Engineer: The target is an Smr domain-containing protein from a Candidatus Lokiarchaeota archaeon.

Target sequence: MSLLEINVHGHELWGAIDEVLSVLEECKINGDGEINIIHGYKHRQVLKNYFRSNKFLVEMAREGFRLKMKDISDPAISSFVLLLL

Starting minibinder: ETARERAIRALAEILRGILRRIDEAEEEEEEEELEEEFAEAVRELFREFRPELREFRGSRSARRRLLELLEGDEEATRLVDRAFSEFYLELMSQ

Co-folded model of the target and the binder:
């Protein structure tokens, strides 16, 4: 089992999305994995709102990454399980 | 060479000019106007190539190429990503 941490705090939304996709694409996860996206929560919550949205999950699935969001334990982090079929 | 590649190269030249003017700006109001000029230039690319740029593959390729031509400058990256973020947020509202 592997854990990926992707820190996008302070990035513009699109730069954050591009970084997340780049990390996922370069990682050859052959089993279940956990992914933590560190986005923050205090100022303009565009990143938090996007990464916790169903749209993010649908868009990642379209790119070939099926994610299931985990329960929220840290307001600055969104956590996911990468599902393989 | 595709029409999109020509447009990206032409855009890069325009953006380089604006970046130099931003570096030379002494007033916050002048810098703000130049950043809006930067954003407007990028929006023209989105208007011309909207079908291609609404897909992640297209947008990511265009961003990568544009930043390559701008030599990976940090300020350029911030302003480009802001413009792409605004475009993406517009798409999400549809």
């Amino acid at each position: 089992m592997s854990l990926l941490e992707i820190n996008v705090h302070g990035h513009e939304l699109w730069g954050a999305i591009d970084e997340v996709l780049s990390v996922l694409e370069e990682c050859k996860i052959n089993g279940d994995g956990e992914i933590n996206i560190i986005h923050g929560y205090k100022h303009r919550q565009v990143l938090k709102n996007y990464f916790r949205s169903n749209k993010f999950l649908v868009e990642m699935a379209r790119e070939g990454f099926r994610l299931k969001m985990k329960d929220i334990s840290d307001p600055a982090i969104s956590s996911f399980v990468l599902l393989l079929l | 060479e595709t029409a999109r590649e020509r447009a990206i190269r032409a855009l890069a030249e325009i953006l380089r000019g604006i970046l130099r003017r931003i570096d030379e700006a002494e007033e916050e109001e002048e810098e703000e106007e130049l950043e809006e000029e930067f954003a407007e230039a990028v929006r023209e690319l989105f208007r011309e190539f909207r079908p291609e740029l609404r897909e992640f593959r297209g947008s990511r390729s265009a961003r990568r190429r544009l930043l390559e031509l701008l030599e990976g400058d940090e300020e350029a990256t911030r302003l480009v990503d802001r413009a792409f973020s605004e475009f993406y947020l517009e798409l999400m509202s549809q």

Nothing here is measured; all structures and effects on binding are computed predictions.

The first trial is R63F, in binder helix 3. What happens?

Analyst: Predicted binding is improved. The arginine lies against target W14 and forms a salt bridge with D18, while the phenylalanine rests against both. Binder R64 now pairs with target D18 and binder R57 with target E63, though binder R82 loses target E12. An aromatic neighbour may suit W14 while another arginine takes over the charge pairing. R63F is carried forward in the parent.

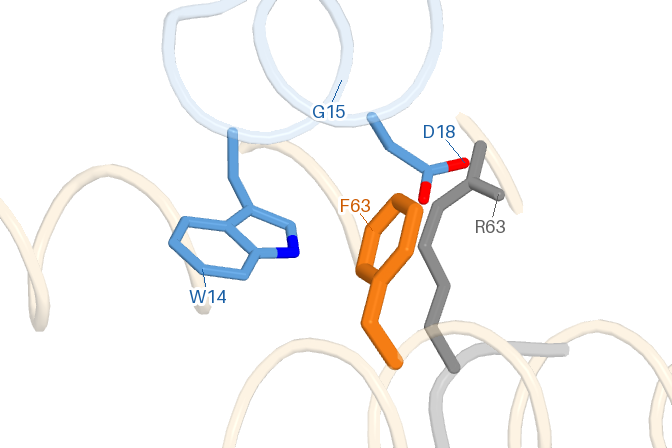
Binder R63F beside target W14, G15 and D18, with the old side chain gray, the new one orange and target residues blue. These views use one predicted model apiece and draw its polar contacts as dashes; only those that persist from model to model count as bonds in the text.

Engineer: What about F56Y, in the same helix?

Analyst: The modelled interaction gets much weaker. Tyrosine keeps the phenylalanine's contacts with target W14, I17, L21, E59 and E63, and adds a hydrogen bond to Y50. Binder R60 gains a hydrogen bond to target S22, while binder Y88 loses contact with target W14. The contacts don't explain so large a drop, though burying a hydroxyl here may be costly.

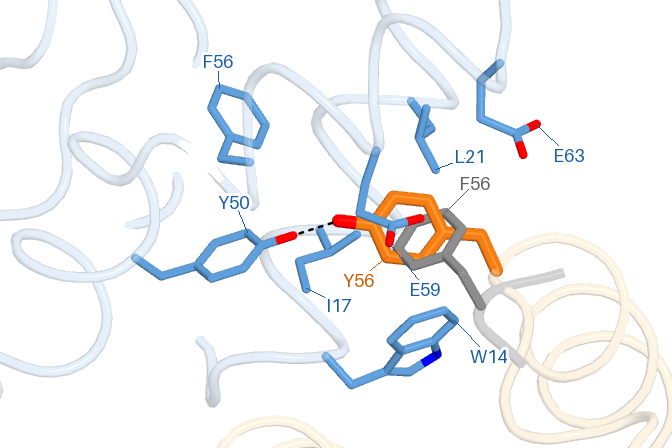
Binder F56Y among target W14, I17, L21, Y50, E59 and E63.

Engineer: And proline there, F56P?

Analyst: Predicted binding is greatly reduced, and the binder can't be placed reliably on the target. Proline removes the aromatic ring and lacks the backbone NH that helical hydrogen bonding uses, so both packing and helix shape may suffer.

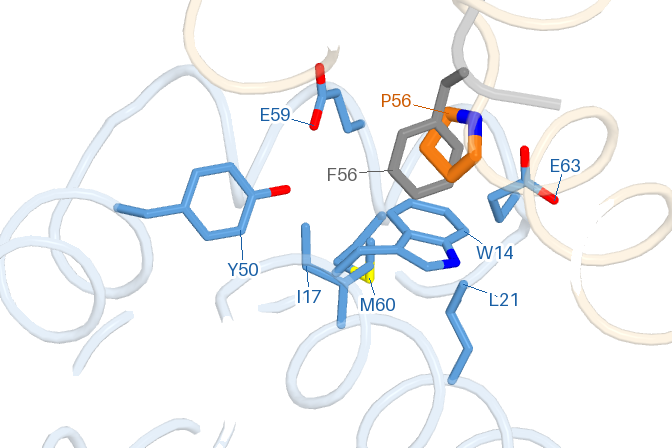
Binder F56P with target W14, I17, L21, E59 and E63.

Engineer: How does F56N fare?

Analyst: It reduces predicted binding. Asparagine still touches target W14 but no longer reaches I17, L21, E59 or E63. Hydrogen bonds appear from binder R60 to target S22 and from binder Y88 to target Y50, apparently without compensating. Together, these substitutions suggest that the site prefers a large, wholly nonpolar ring. The parent keeps F56.

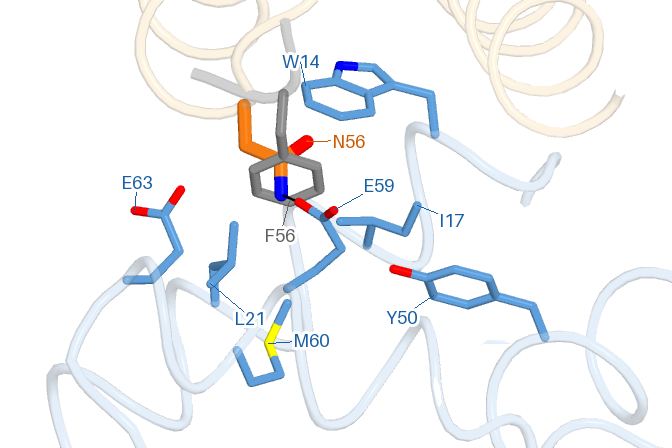
Binder F56N with target W14, I17, L21, E59 and E63.

Engineer: What does S59D do, one turn along helix 3?

Analyst: The modelled interaction gets weaker. Serine and aspartate both sit against target W14, so the contacts offer no explanation. A plausible cost is partly shielding a charged group from water beside the tryptophan ring.

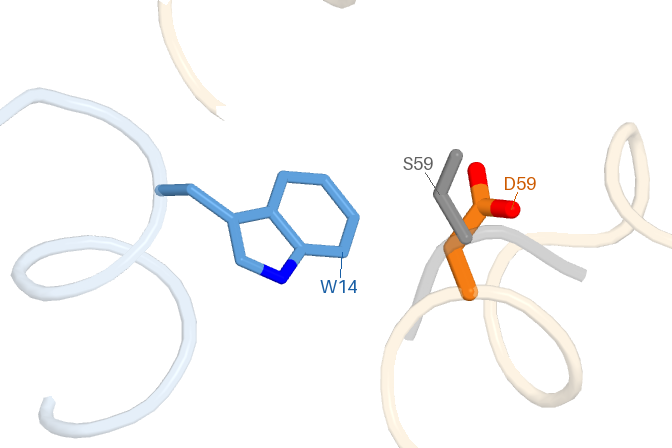
Binder S59D beside target W14.

Engineer: And S59L?

Analyst: Predicted binding is greatly improved. The partner is still target W14, but leucine offers its ring more nonpolar surface than serine or aspartate, which probably accounts for the preference. Binder R82 also regains its contact and salt bridge with target E12. The parent now carries R63F and S59L.

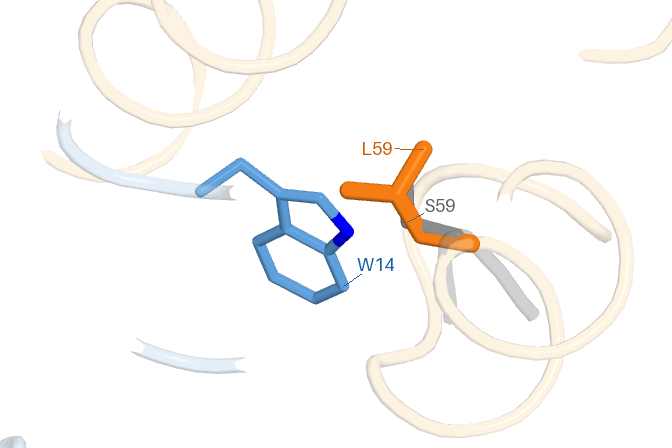
Binder S59L beside target W14.

Engineer: Over in helix 4, what comes of R82K?

Analyst: Predicted binding is essentially unchanged. Arginine lies against target E12 and forms a salt bridge with it, whereas lysine only grazes it. Binder R60 also loses its contact with target W14 and its pairing with D18. The E12 salt bridge seems to contribute little, as is common when water competes for the charges. The parent retains R82.

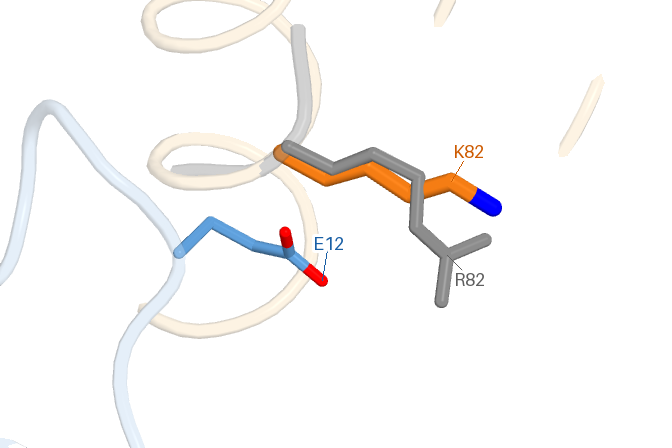
Binder R82K near target E12.

Engineer: How about R64D, back in helix 3?

Analyst: This weakens the modelled interaction. The arginine forms salt bridges with target D18 and E25 and a hydrogen bond with S22. Aspartate gives these up and brings a negative charge near D18, which probably repels it. Among other shifts, binder R60 loses target W14 and D18, and binder D81 loses its hydrogen bond to the backbone of target E12.

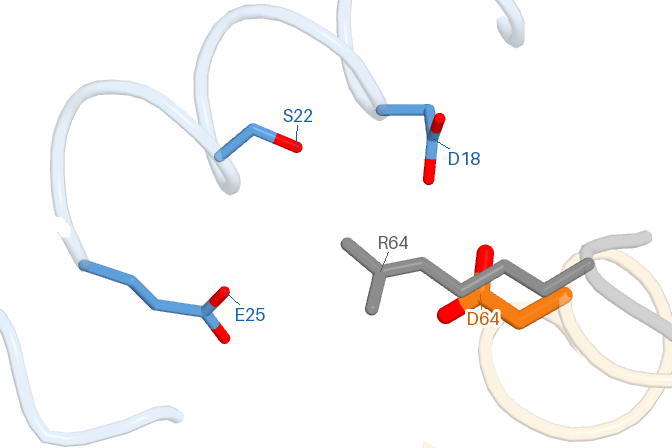
Binder R64D with target D18, S22 and E25.

Engineer: What is the effect of S85L, in helix 4?

Analyst: Predicted binding falls sharply. The serine nestles against target E12 and L13 and hydrogen-bonds to the backbone of L13 and W14. The leucine variant has no dependable bound structure, so its contacts are unknown. Leucine's side chain cannot make those bonds, and is probably too bulky for so close an approach.

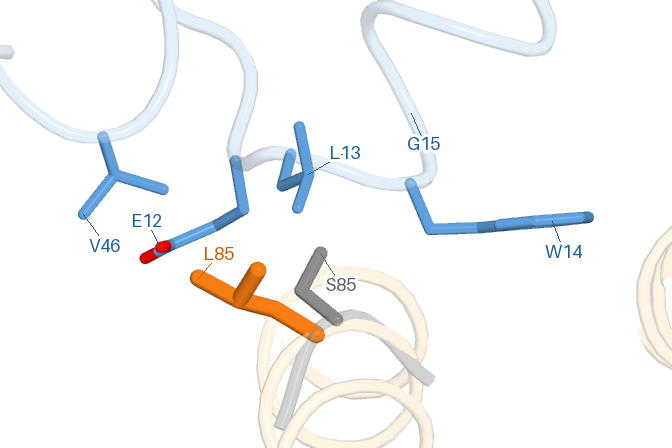
Binder S85L laid onto the parent's pose, with target E12, L13, W14, G15 and V46.

Engineer: Returning to position 63, what does F63M give?

Analyst: A much weaker modelled interaction. Phenylalanine touches target W14 and D18, but methionine keeps only W14, and binder R82 no longer rests against target E12. Being hydrophobic is apparently not enough. A flat, rigid ring may fit this surface better than the flexible chain of either methionine or arginine.

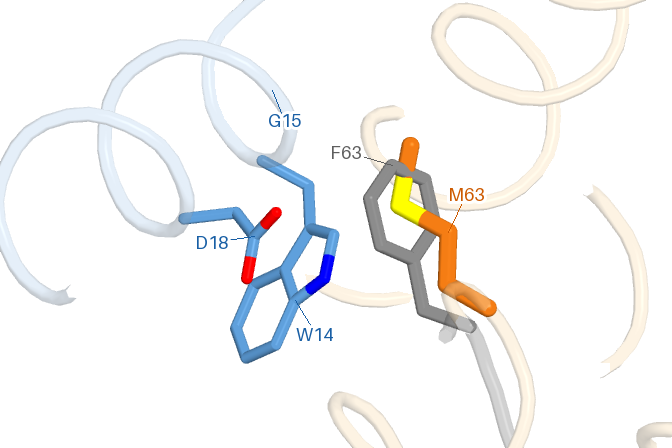
Binder F63M beside target W14, G15 and D18.

Engineer: What happens with D81N, in helix 4?

Analyst: Predicted binding is reduced. Aspartate sits against target E12 and hydrogen-bonds to the backbone of E12 and G15, while asparagine only brushes E12, W14 and G15. Contacts shift elsewhere too, with binder R60 losing its salt bridge to target D18 and binder Y88 trading target L13 for K55. The carboxylate is likely the better acceptor for backbone NH groups, even though the side chains are similar in shape.

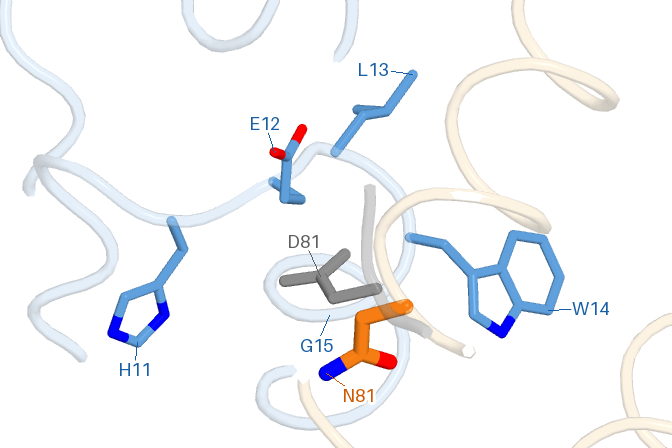
Binder D81N with target H11, E12, L13, W14 and G15.

Engineer: And Y88W, further along that helix?

Analyst: The modelled interaction weakens. Tyrosine contacts target L13, W14, I17 and Y50, and hydrogen-bonds to Y50. Tryptophan keeps L13 and W14 and reaches K55, but loses I17 and Y50. Binder R64 also loses its salt bridge to target E25. The larger ring system, which has no hydroxyl, seems unable to settle where tyrosine does.

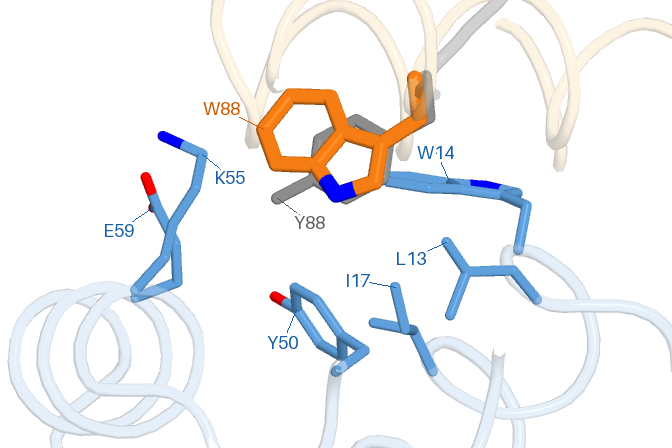
Binder Y88W among target L13, W14, I17, Y50 and K55.

Engineer: How does R60F, in helix 3, compare with the parent?

Analyst: Predicted binding is greatly reduced. The arginine lies along target W14 and L21 and forms salt bridges with D18, E25 and E63. No trustworthy arrangement of the complex emerges with phenylalanine. Presumably this position needs a positive tip as well as a nonpolar stem, and a ring cannot pair with the surrounding acids.

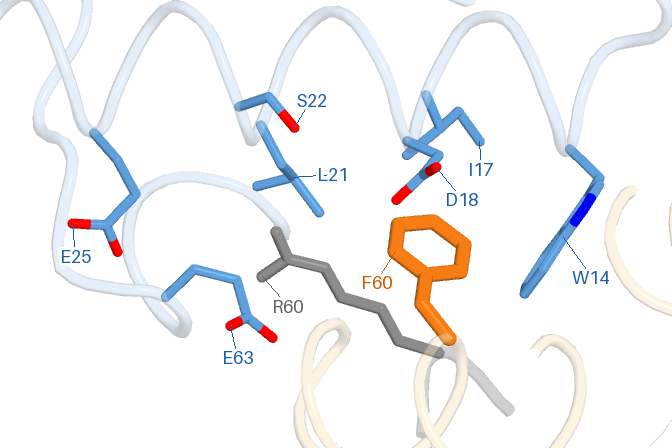
Binder R60F among target W14, D18, L21, E25 and E63.

Engineer: What about P51E, in helix 2?

Analyst: The modelled interaction stays about as strong. Neither proline nor glutamate makes a lasting contact with the target, which probably explains the tolerance. Binder R64 loses its salt bridge to target E25 with no evident cost. The substitution is not carried forward.

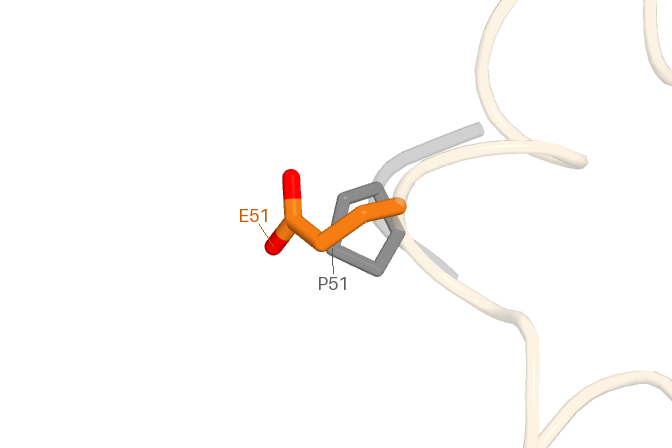
Binder P51E, with no target residue near enough to draw.

Engineer: At position 85 again, what does S85I do?

Analyst: It makes the modelled interaction far weaker. As with leucine, the binder's placement is too uncertain for contacts to be read. Isoleucine adds branched bulk and removes the hydroxyl that bonds to the backbone of target L13 and W14. Both trials point to a small polar residue here, though they don't separate size from hydrogen bonding.

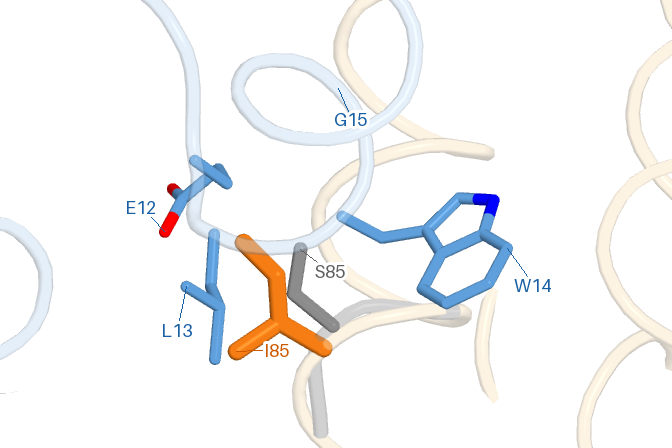
Binder S85I laid onto the parent's pose, with target E12, L13, W14 and G15.

Engineer: And R64E, in helix 3?

Analyst: Predicted binding is reduced. The arginine's links to target D18, S22 and E25 disappear, and glutamate puts its negative charge close to D18. Binder R60 loses its own salt bridge to that residue. Since aspartate fares similarly, charge is a likelier cause than side-chain length.

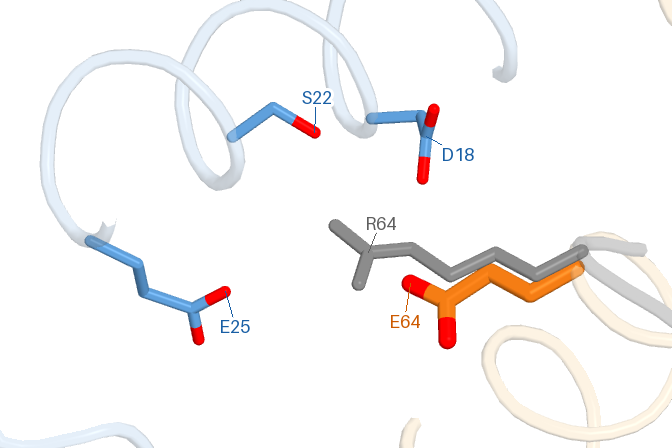
Binder R64E with target D18, S22 and E25.

Engineer: Which design comes out best overall?

Analyst: The one carrying R63F and S59L. Its predicted binding is greatly improved over the start, and its interface is modelled with confidence.

Final sequence: ETARERAIRALAEILRGILRRIDEAEEEEEEEELEEEFAEAVRELFREFRPELREFRGLRSAFRRLLELLEGDEEATRLVDRAFSEFYLELMSQ

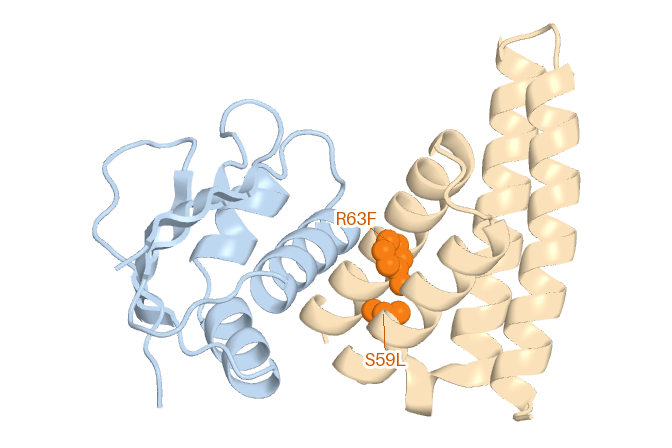
The whole final complex, with the target pale blue, the binder pale orange and the changed side chains, L59 and F63, as orange spheres.

Engineer: So what does this target want from a binder?

Analyst: The predictions favor nonpolar side chains from helices 3 and 4 gathered around target W14. On the binder, that means leucine at 59, phenylalanine at 56 and 63, and tyrosine at 88, where the hydroxyl reaches target Y50. Binder F84, L89 and M92 add further packing, though no trial tests them.

They also favor arginine at binder 60 and 64, facing the acidic patch around target D18 and E25, and aspartate at 81 and serine at 85 to hydrogen-bond with the target backbone from E12 to G15. Binder R57 pairs with target E63 but is untested, while binder positions 82 and 51 each tolerate the substitution tried.

The changes to avoid in the binder, by these predictions, are acids at 59 or 64, polar groups or proline at 56, and bulky nonpolar residues at 85. An aromatic ring suits 63 but not the acid-lined site at 60. Even seemingly conservative substitutions, such as F56Y, F63M, D81N and Y88W, weaken the modelled interaction, so these positions appear to need a particular shape and bonding pattern as well as the general class of side chain.